Design review of a minibinder against the ATP synthase epsilon chain

The binder covers a stretch of beta sheet and adjoining loops on the ATP synthase epsilon chain from Pseudomonadota. This surface mixes nonpolar side chains, including phenylalanine, leucine, isoleucine and proline, with charged glutamates and arginines. The binder is a 68-residue miniprotein that meets it mainly through four strands. All structures and effects described here are computed, by predicting each complex and assessing its interface, and none is measured.

Target sequence: MTLALEIISPERLLLARQVSMVVIPGTEGDLGILPEHAKLITSLRGGMIDIYEDDEIIDRFFVSGGFAEITETRCTVLADEIMKLADINRDTAAEQLAAAETEYRDVDEADPTAWRNASDRLITAQARIDALAHQ

Starting binder sequence: SIGLFRLLVYHYKGRELRIFVVKYPNGRFTVVGLVEYEDEVTQDSATNLSEAEADEVVERIIREFLAQ

Modelled complex:
Amino acid sequence: MTLALEIISPERLLLARQVSMVVIPGTEGDLGILPEHAKLITSLRGGMIDIYEDDEIIDRFFVSGGFAEITETRCTVLADEIMKLADINRDTAAEQLAAAETEYRDVDEADPTAWRNASDRLITAQARIDALAHQ
Amino acid sequence: SIGLFRLLVYHYKGRELRIFVVKYPNGRFTVVGLVEYEDEVTQDSATNLSEAEADEVVERIIREFLAQ
């Protein structure tokens, strides 16, 4: 049995293939999605998508957060930034972390929307750096 | 963080349209339409929209889907 995986950014469909399993970075913890999974819509944090064929990881993507729509036959991931782990530029990732740290330091904590935006960006930037460190 | 504001699903003539309307913390919207037919998926999307612009994009995508 296989699961139809779709990975989508607003600009284009990045991947559409049948897979054995996908692990996605849910906001409450990593989720392993197999065929015949119950229907679910869930938010994603910044983190890794691991794609399995049988028992092997065949590809890994970093996402900046987003959501997944899951059915018994399909997993659709939509995120603003999606990139293969191998394609992430280390210098750019370091610049993004530094910028996110500055934004978080300077944010007005009495503005809950601005604080959440800065927090999310910092979490995502750190997750990107962590993904590079643990390849 | 971004969130799914609305999901619309239509079936017509053996084709499936899914429209994801995504709302950002800054109040802007993205609309992503996916049309699936015979195991092929195509995408039509627009980003950085006001709510009114998002409504217009949704209507355009539905109109084009029903016209095919």

Each round makes one mutation in the running best, which is initially the starting design. Round 1 changes binder glutamate 36 to tyrosine, and the calculation has no clear preference. On the third strand, Glu36 forms a salt bridge with target Arg74 but lies near the like charge of target Glu6. The tyrosine rests against both and hydrogen bonds to Glu6. Losing an attraction along with a repulsion may be an even trade, and Glu36 stays.

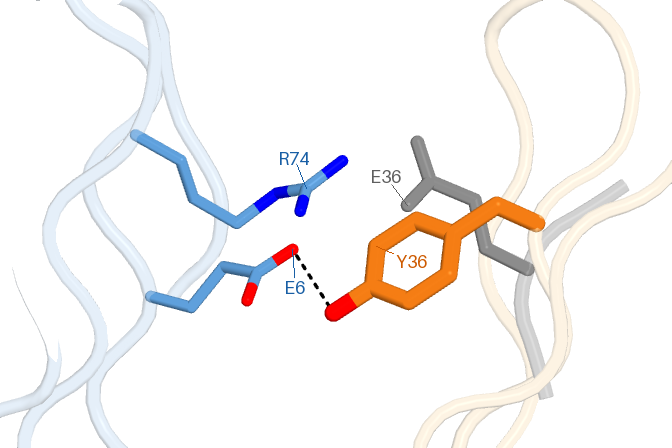
Binder glutamate 36 to tyrosine, with the old side chain in gray, the new one in orange, and target Glu6 and Arg74 in blue. Dashes in these pictures mark polar contacts in a single prediction; some don't hold up in repeat predictions, and the text doesn't count them.

In round 2, binder valine 22 to phenylalanine is disfavored. Val22, on the second strand, sits against target Phe67 and Leu78. With phenylalanine, the prediction cannot place the binder with confidence, so there are no new contacts to interpret. The ring may be too large for the space that valine fills.

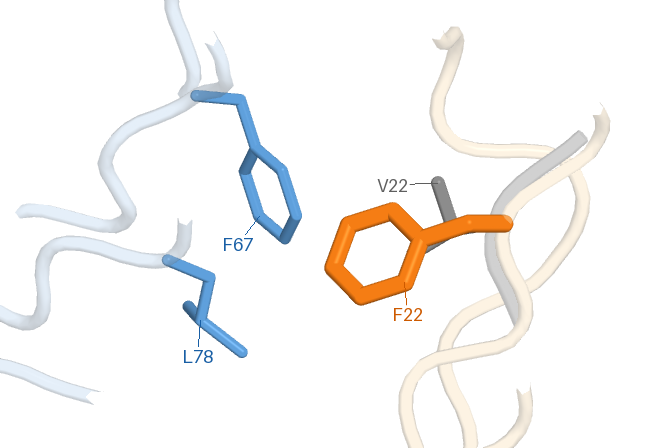
Binder valine 22 to phenylalanine, beside target Phe67 and Leu78.

Round 3 takes binder valine 58 to alanine, which the calculation favors. The position lies in the binder's helix, and neither side chain makes a consistent contact with the target, so the contacts do not explain the gain. Ala58 enters the running best.

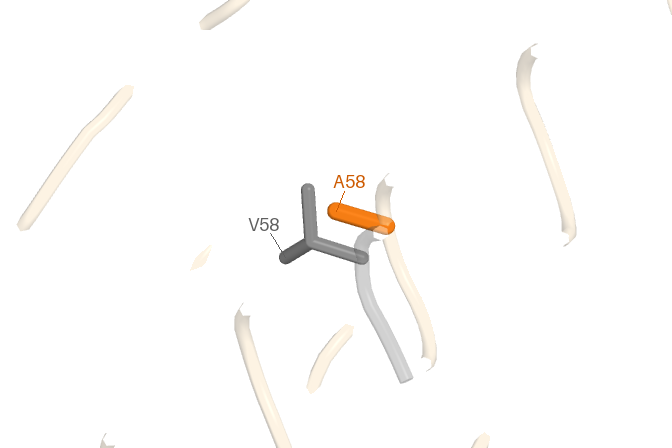
Binder valine 58 to alanine, with no target residue near enough to draw.

Binder phenylalanine 20 to asparagine, in round 4, is strongly disfavored. From the second strand, Phe20 lies across target Phe67, Thr76 and Leu78, whereas the asparagine variant has no reliable predicted placement. A small polar amide probably cannot cover this largely nonpolar patch as a ring does.

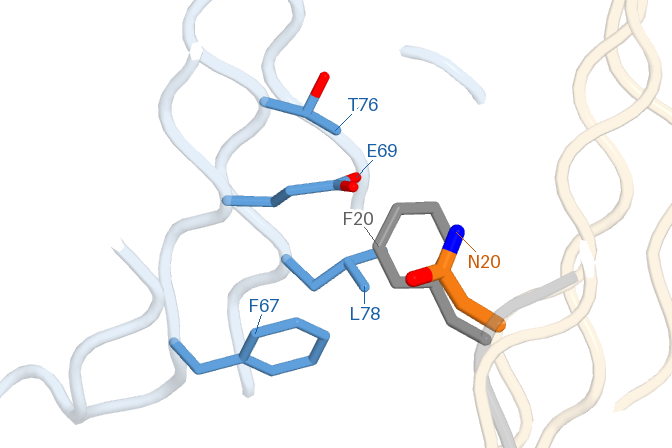
Binder phenylalanine 20 to asparagine, with target Phe67, Glu69, Thr76 and Leu78.

Round 5 changes binder arginine 18 to methionine, and the calculation disfavors it heavily. Arg18, also on the second strand, makes a salt bridge with target Glu6 and a hydrogen bond to target Thr76, and it leans on target Arg74 despite their like charges. The methionine variant yields no dependable complex. Methionine offers a long, flexible chain without the charged tip, which suggests that arginine's polar interactions matter here.

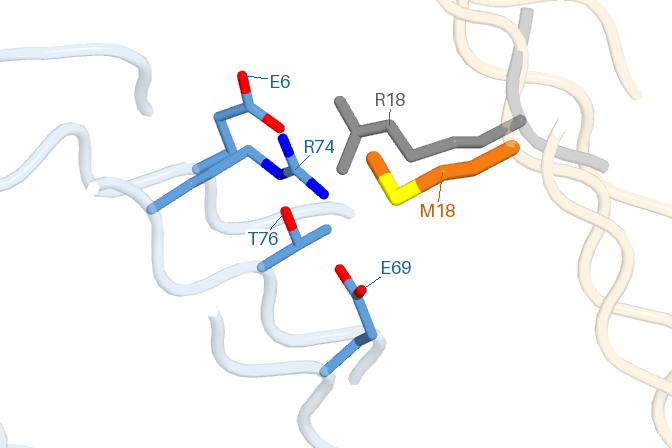
Binder arginine 18 to methionine, among target Glu6, Glu69, Arg74 and Thr76.

In round 6, binder serine 1 to glycine is neither favored nor disfavored. Both versions of this terminal loop residue make a backbone hydrogen bond to target Asp120, an interaction that appears not to need the serine side chain. Binder Thr47 picks up a contact with target Pro10 without evident benefit, and Ser1 remains.

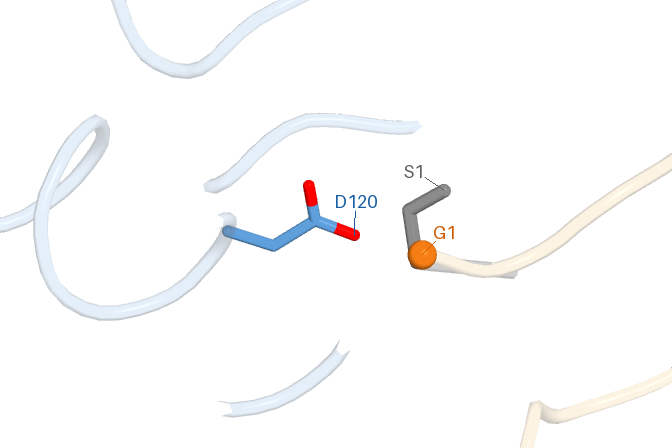
Binder serine 1 to glycine, near target Asp120.

Round 7 changes binder phenylalanine 20 to tyrosine and is favored by the calculation. The ring still touches target Phe67, Thr76 and Leu78, and the side chain now also meets target Glu69 and hydrogen bonds to both Glu69 and Arg74. Binder Glu16 and Glu36 lose their salt bridges to that arginine. The likely advantage is that one residue covers the nonpolar patch while its hydroxyl reaches the charged rim. Tyr20 is carried forward.

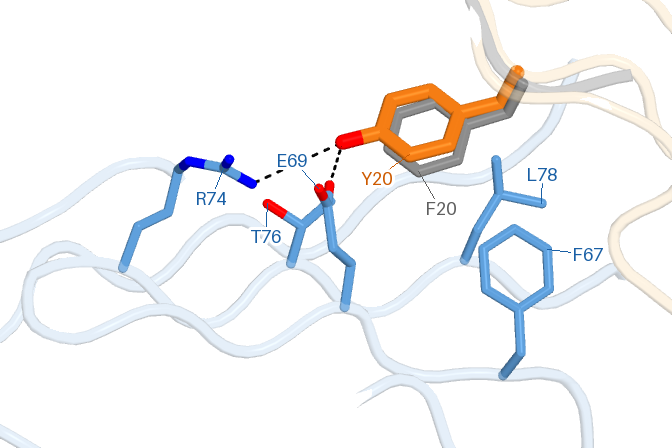
Binder phenylalanine 20 to tyrosine, with target Phe67, Glu69, Arg74, Thr76 and Leu78.

With binder tyrosine 20 to tryptophan, round 8 is strongly disfavored. Tryptophan lies against the same four target residues but makes neither hydrogen bond. Binder Ile2 also loses touch with target Ala79, while the salt bridge from binder Glu16 to target Arg74 returns. The missing hydroxyl probably accounts for part of the loss, and the bulkier ring may fit less well.

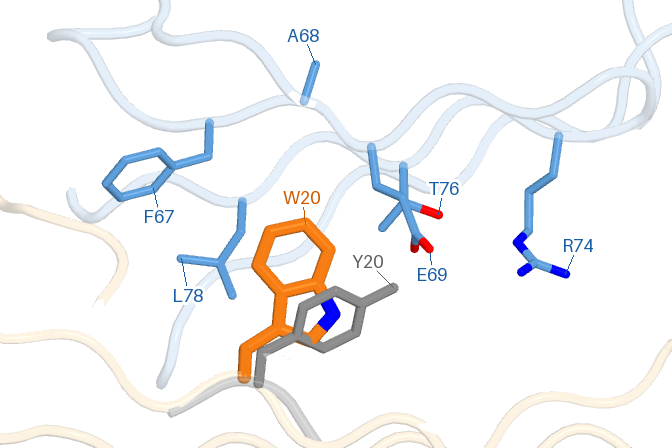
Binder tyrosine 20 to tryptophan, with target Phe67, Ala68, Glu69, Arg74, Thr76 and Leu78.

Round 9, binder glycine 3 to glutamate, leaves the calculation indifferent. Either residue at this first-strand position only grazes target Phe67. The added carboxylate finds no partner on the target, and the running best keeps Gly3.

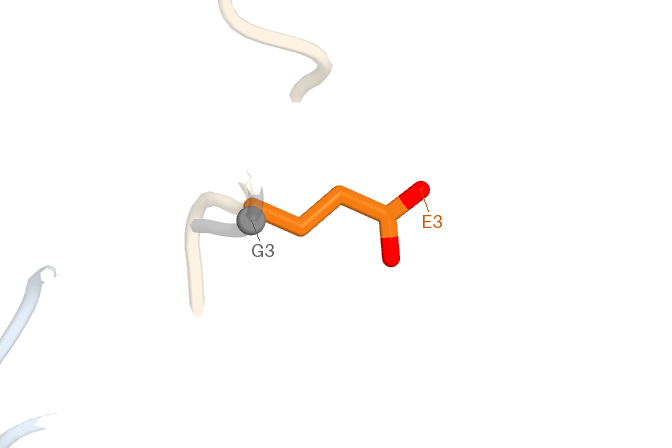
Binder glycine 3 to glutamate, with no target residue close enough to show.

In round 10, binder tyrosine 20 to glutamate is disfavored by a wide margin. The mutation removes both the ring and the hydroxyl that bonds to target Glu69 and Arg74, and the binder's placement becomes uncertain. Although glutamate could in principle pair with Arg74, it would probably put a negative charge on the nonpolar patch and close to Glu69.

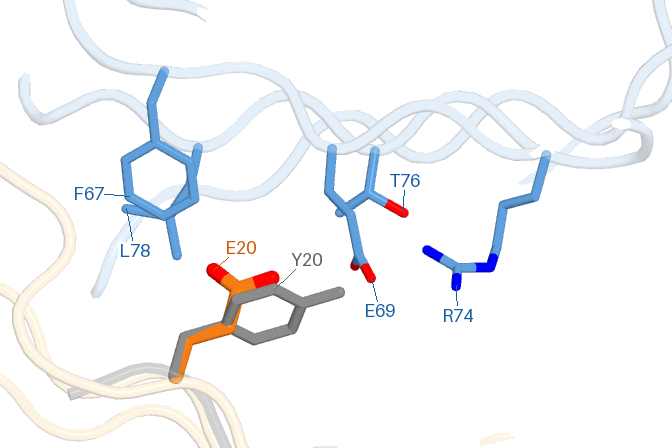
Binder tyrosine 20 to glutamate, laid onto the earlier design's pose, with target Phe67, Glu69, Arg74, Thr76 and Leu78.

Round 11 changes binder leucine 34 to isoleucine and comes out about even. Both isomers reach from the third strand to target Ile8, so this hydrophobic contact seems to accept either branching pattern. Leu34 is retained.

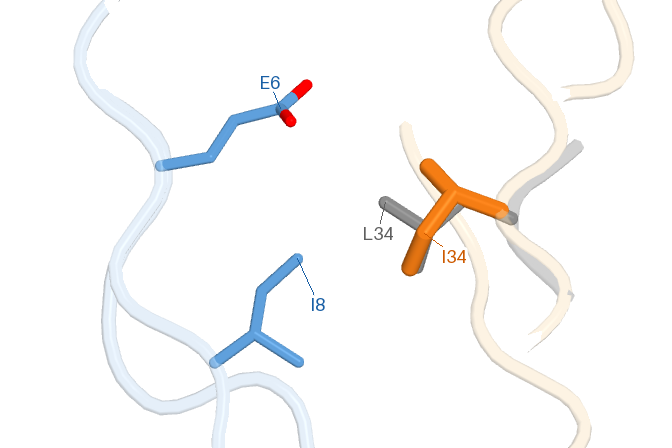
Binder leucine 34 to isoleucine, beside target Glu6 and Ile8.

Round 12 changes binder leucine 4 to isoleucine, which is strongly disfavored. On the first strand, Leu4 touches both target Ile41 and Phe67, but isoleucine reaches only Phe67. Binder Ile2 also parts from target Ala79, and binder Val22 from target Leu78. Moving the branch nearer the backbone may shorten the side chain's reach and shift the neighboring packing.

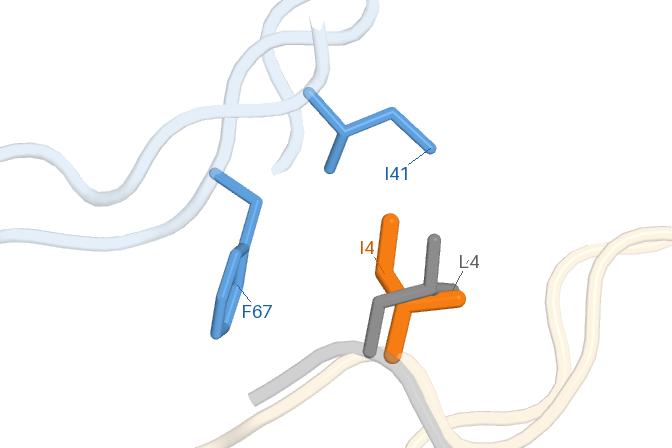
Binder leucine 4 to isoleucine, with target Ile41 and Phe67.

For binder leucine 4 to aspartate, in round 13, the result is heavily disfavored. Aspartate only brushes target Phe67, and binder Phe5 now lies against target Ile41, Phe67 and Leu78. Binder Ile2, Tyr20 and Val22 lose contact with target Ala79, Phe67 and Leu78, respectively. The interface appears to rearrange around a short, charged residue on a hydrophobic surface. Together with the isoleucine result, this suggests that the site needs leucine's shape as well as its nonpolar character.

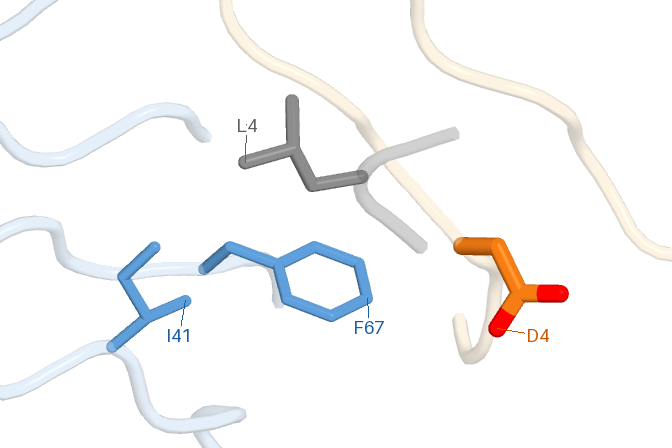
Binder leucine 4 to aspartate, with target Ile41 and Phe67.

Round 14 takes binder glutamine 43 to methionine, and the calculation favors it. On the fourth strand, Gln43 hydrogen bonds to the backbone of target Ser9, Pro10 and Leu13 and rests on target Arg12. Methionine gives up those bonds and lies against target Ile8, Arg12 and Leu13. A buried amide must shed water to make its hydrogen bonds, so covering these nonpolar side chains may be worth more. Met43 joins the running best.

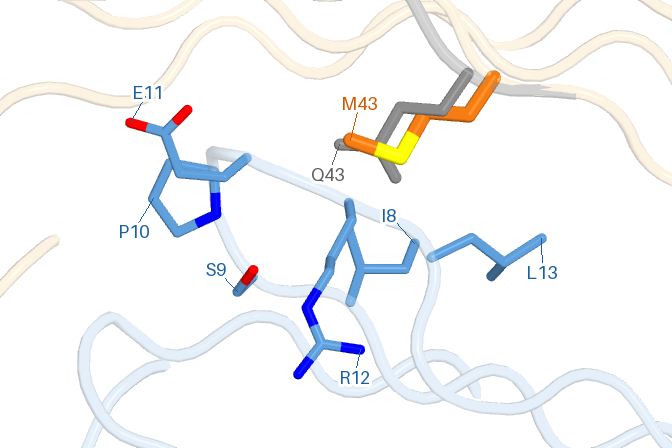
Binder glutamine 43 to methionine, along target residues Ile8 through Leu13.

Binder threonine 47 to tyrosine is disfavored in round 15. Thr47, farther along the fourth strand, touches target Pro10, while the tyrosine meets target Glu11 instead. A compact contact with rigid proline may be more useful than a large ring beside a flexible, charged residue. Thr47 stays.

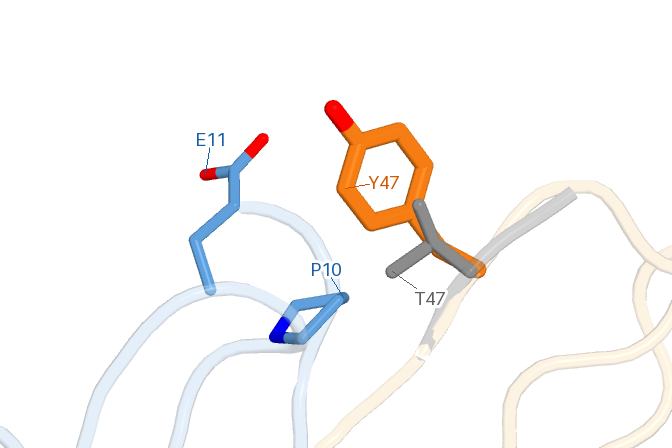
Binder threonine 47 to tyrosine, near target Pro10 and Glu11.

In round 16, binder threonine 30 to alanine is strongly favored. This third-strand position touches target Pro10 before and after, and the changes appear elsewhere. Binder Val32 gains contact with target Pro10, binder Ser1 with target Gly65, and binder Ile2 with target Asp80. Ile2 leaves target Gly66, and binder Tyr24 loses its packing and hydrogen bond with Asp80. The smaller side chain plausibly lets the sheet settle more snugly around the proline. Ala30 is carried forward.

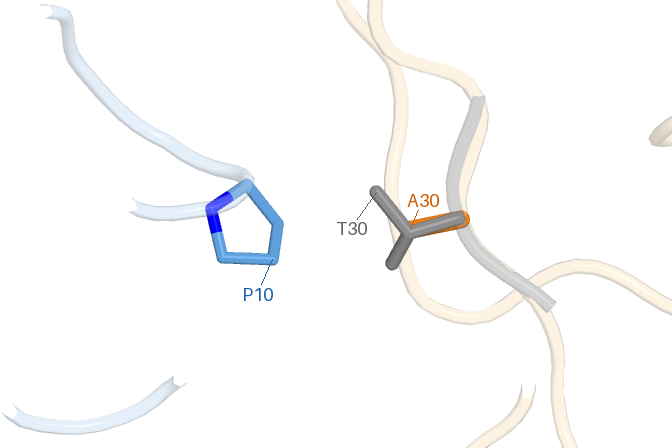
Binder threonine 30 to alanine, beside target Pro10.

Round 17 changes binder glycine 33 to alanine, with an essentially neutral result. Neither residue at this third-strand position holds a lasting contact with the target. Binder Ala30 loses its contact with target Pro10 at no clear cost, and the running best keeps Gly33.

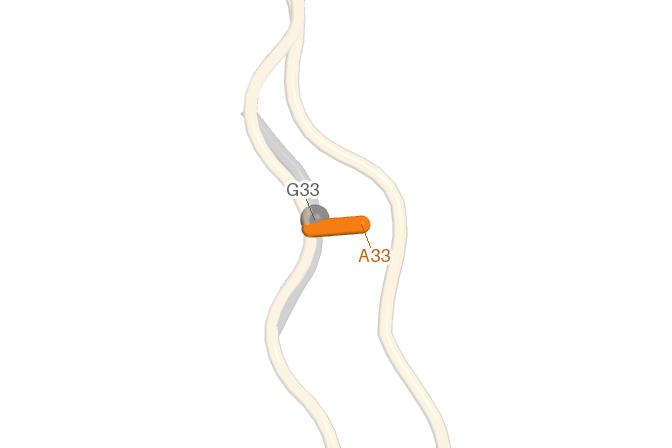
Binder glycine 33 to alanine, with no target residue within drawing range.

Round 18 applies binder valine 22 to phenylalanine to the current running best, where it is strongly disfavored. Phenylalanine keeps valine's contact with target Leu78 but loses target Phe67. Binder Tyr20 comes away from target Phe67 and Thr76, and binder Ser1 from target Gly65. These losses support the inference from round 2 that a ring is too bulky here and displaces its neighbors.

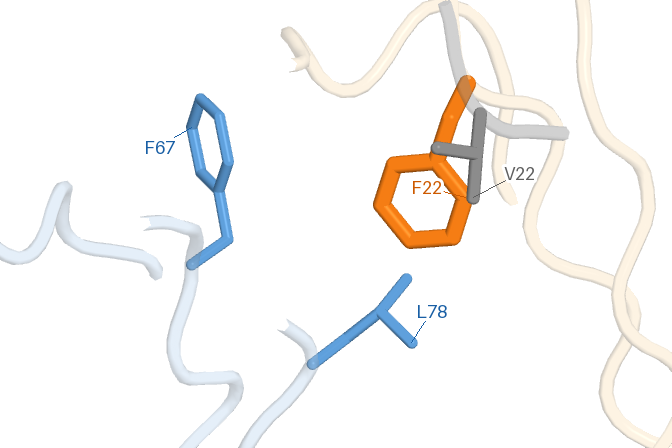
Binder valine 22 to phenylalanine, with target Phe67 and Leu78.

The best design in the series is the one from round 16, which carries phenylalanine 20 to tyrosine, threonine 30 to alanine, glutamine 43 to methionine and valine 58 to alanine. The calculation strongly favors it over the start, and its interface is predicted with confidence.

Final binder sequence: SIGLFRLLVYHYKGRELRIYVVKYPNGRFAVVGLVEYEDEVTMDSATNLSEAEADEVAERIIREFLAQ

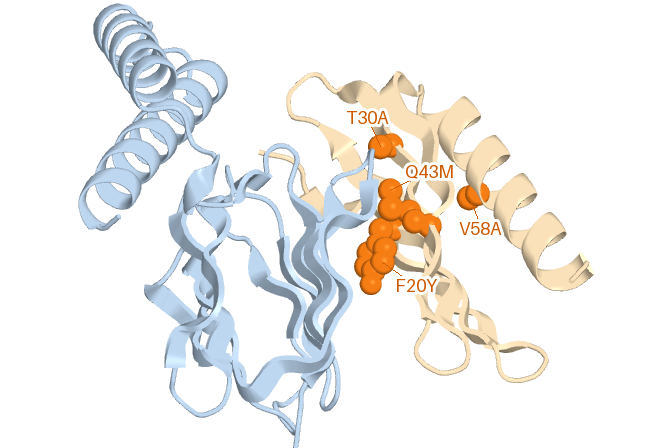
The whole final complex, with the target in pale blue, the binder in pale orange and the side chains that differ from the start as orange spheres.

The predictions favor a binder that covers target Ile41, Phe67 and Leu78 with closely fitting nonpolar side chains and supplies polar partners at the rim. That means leucine at binder position 4, compact valine at 22, and tyrosine at 20, where it both covers the patch and hydrogen bonds to target Glu69 and Arg74. Arginine is preferred at binder position 18, where it pairs with target Glu6 and bonds to target Thr76.

Around target Ile8, Pro10 and Leu13, the predictions favor alanine at binder position 30, flexible, nonpolar methionine at 43, and threonine over tyrosine at 47, with either leucine or isoleucine at 34. Binder Ile2, Val32 and Ser45 also contact target Pro10, though their preferences are untested. Alanine is favored at binder position 58 for reasons the contacts do not show, and positions 1, 3, 33 and 36 each tolerate the one alternative tried.

The binder changes to avoid, by these predictions, are asparagine, glutamate or tryptophan at 20, isoleucine or aspartate at 4, methionine in place of the charge at 18, and large rings at 22 or 47. Predicted binding on this surface appears to depend on the fit of each side chain more than on added bulk.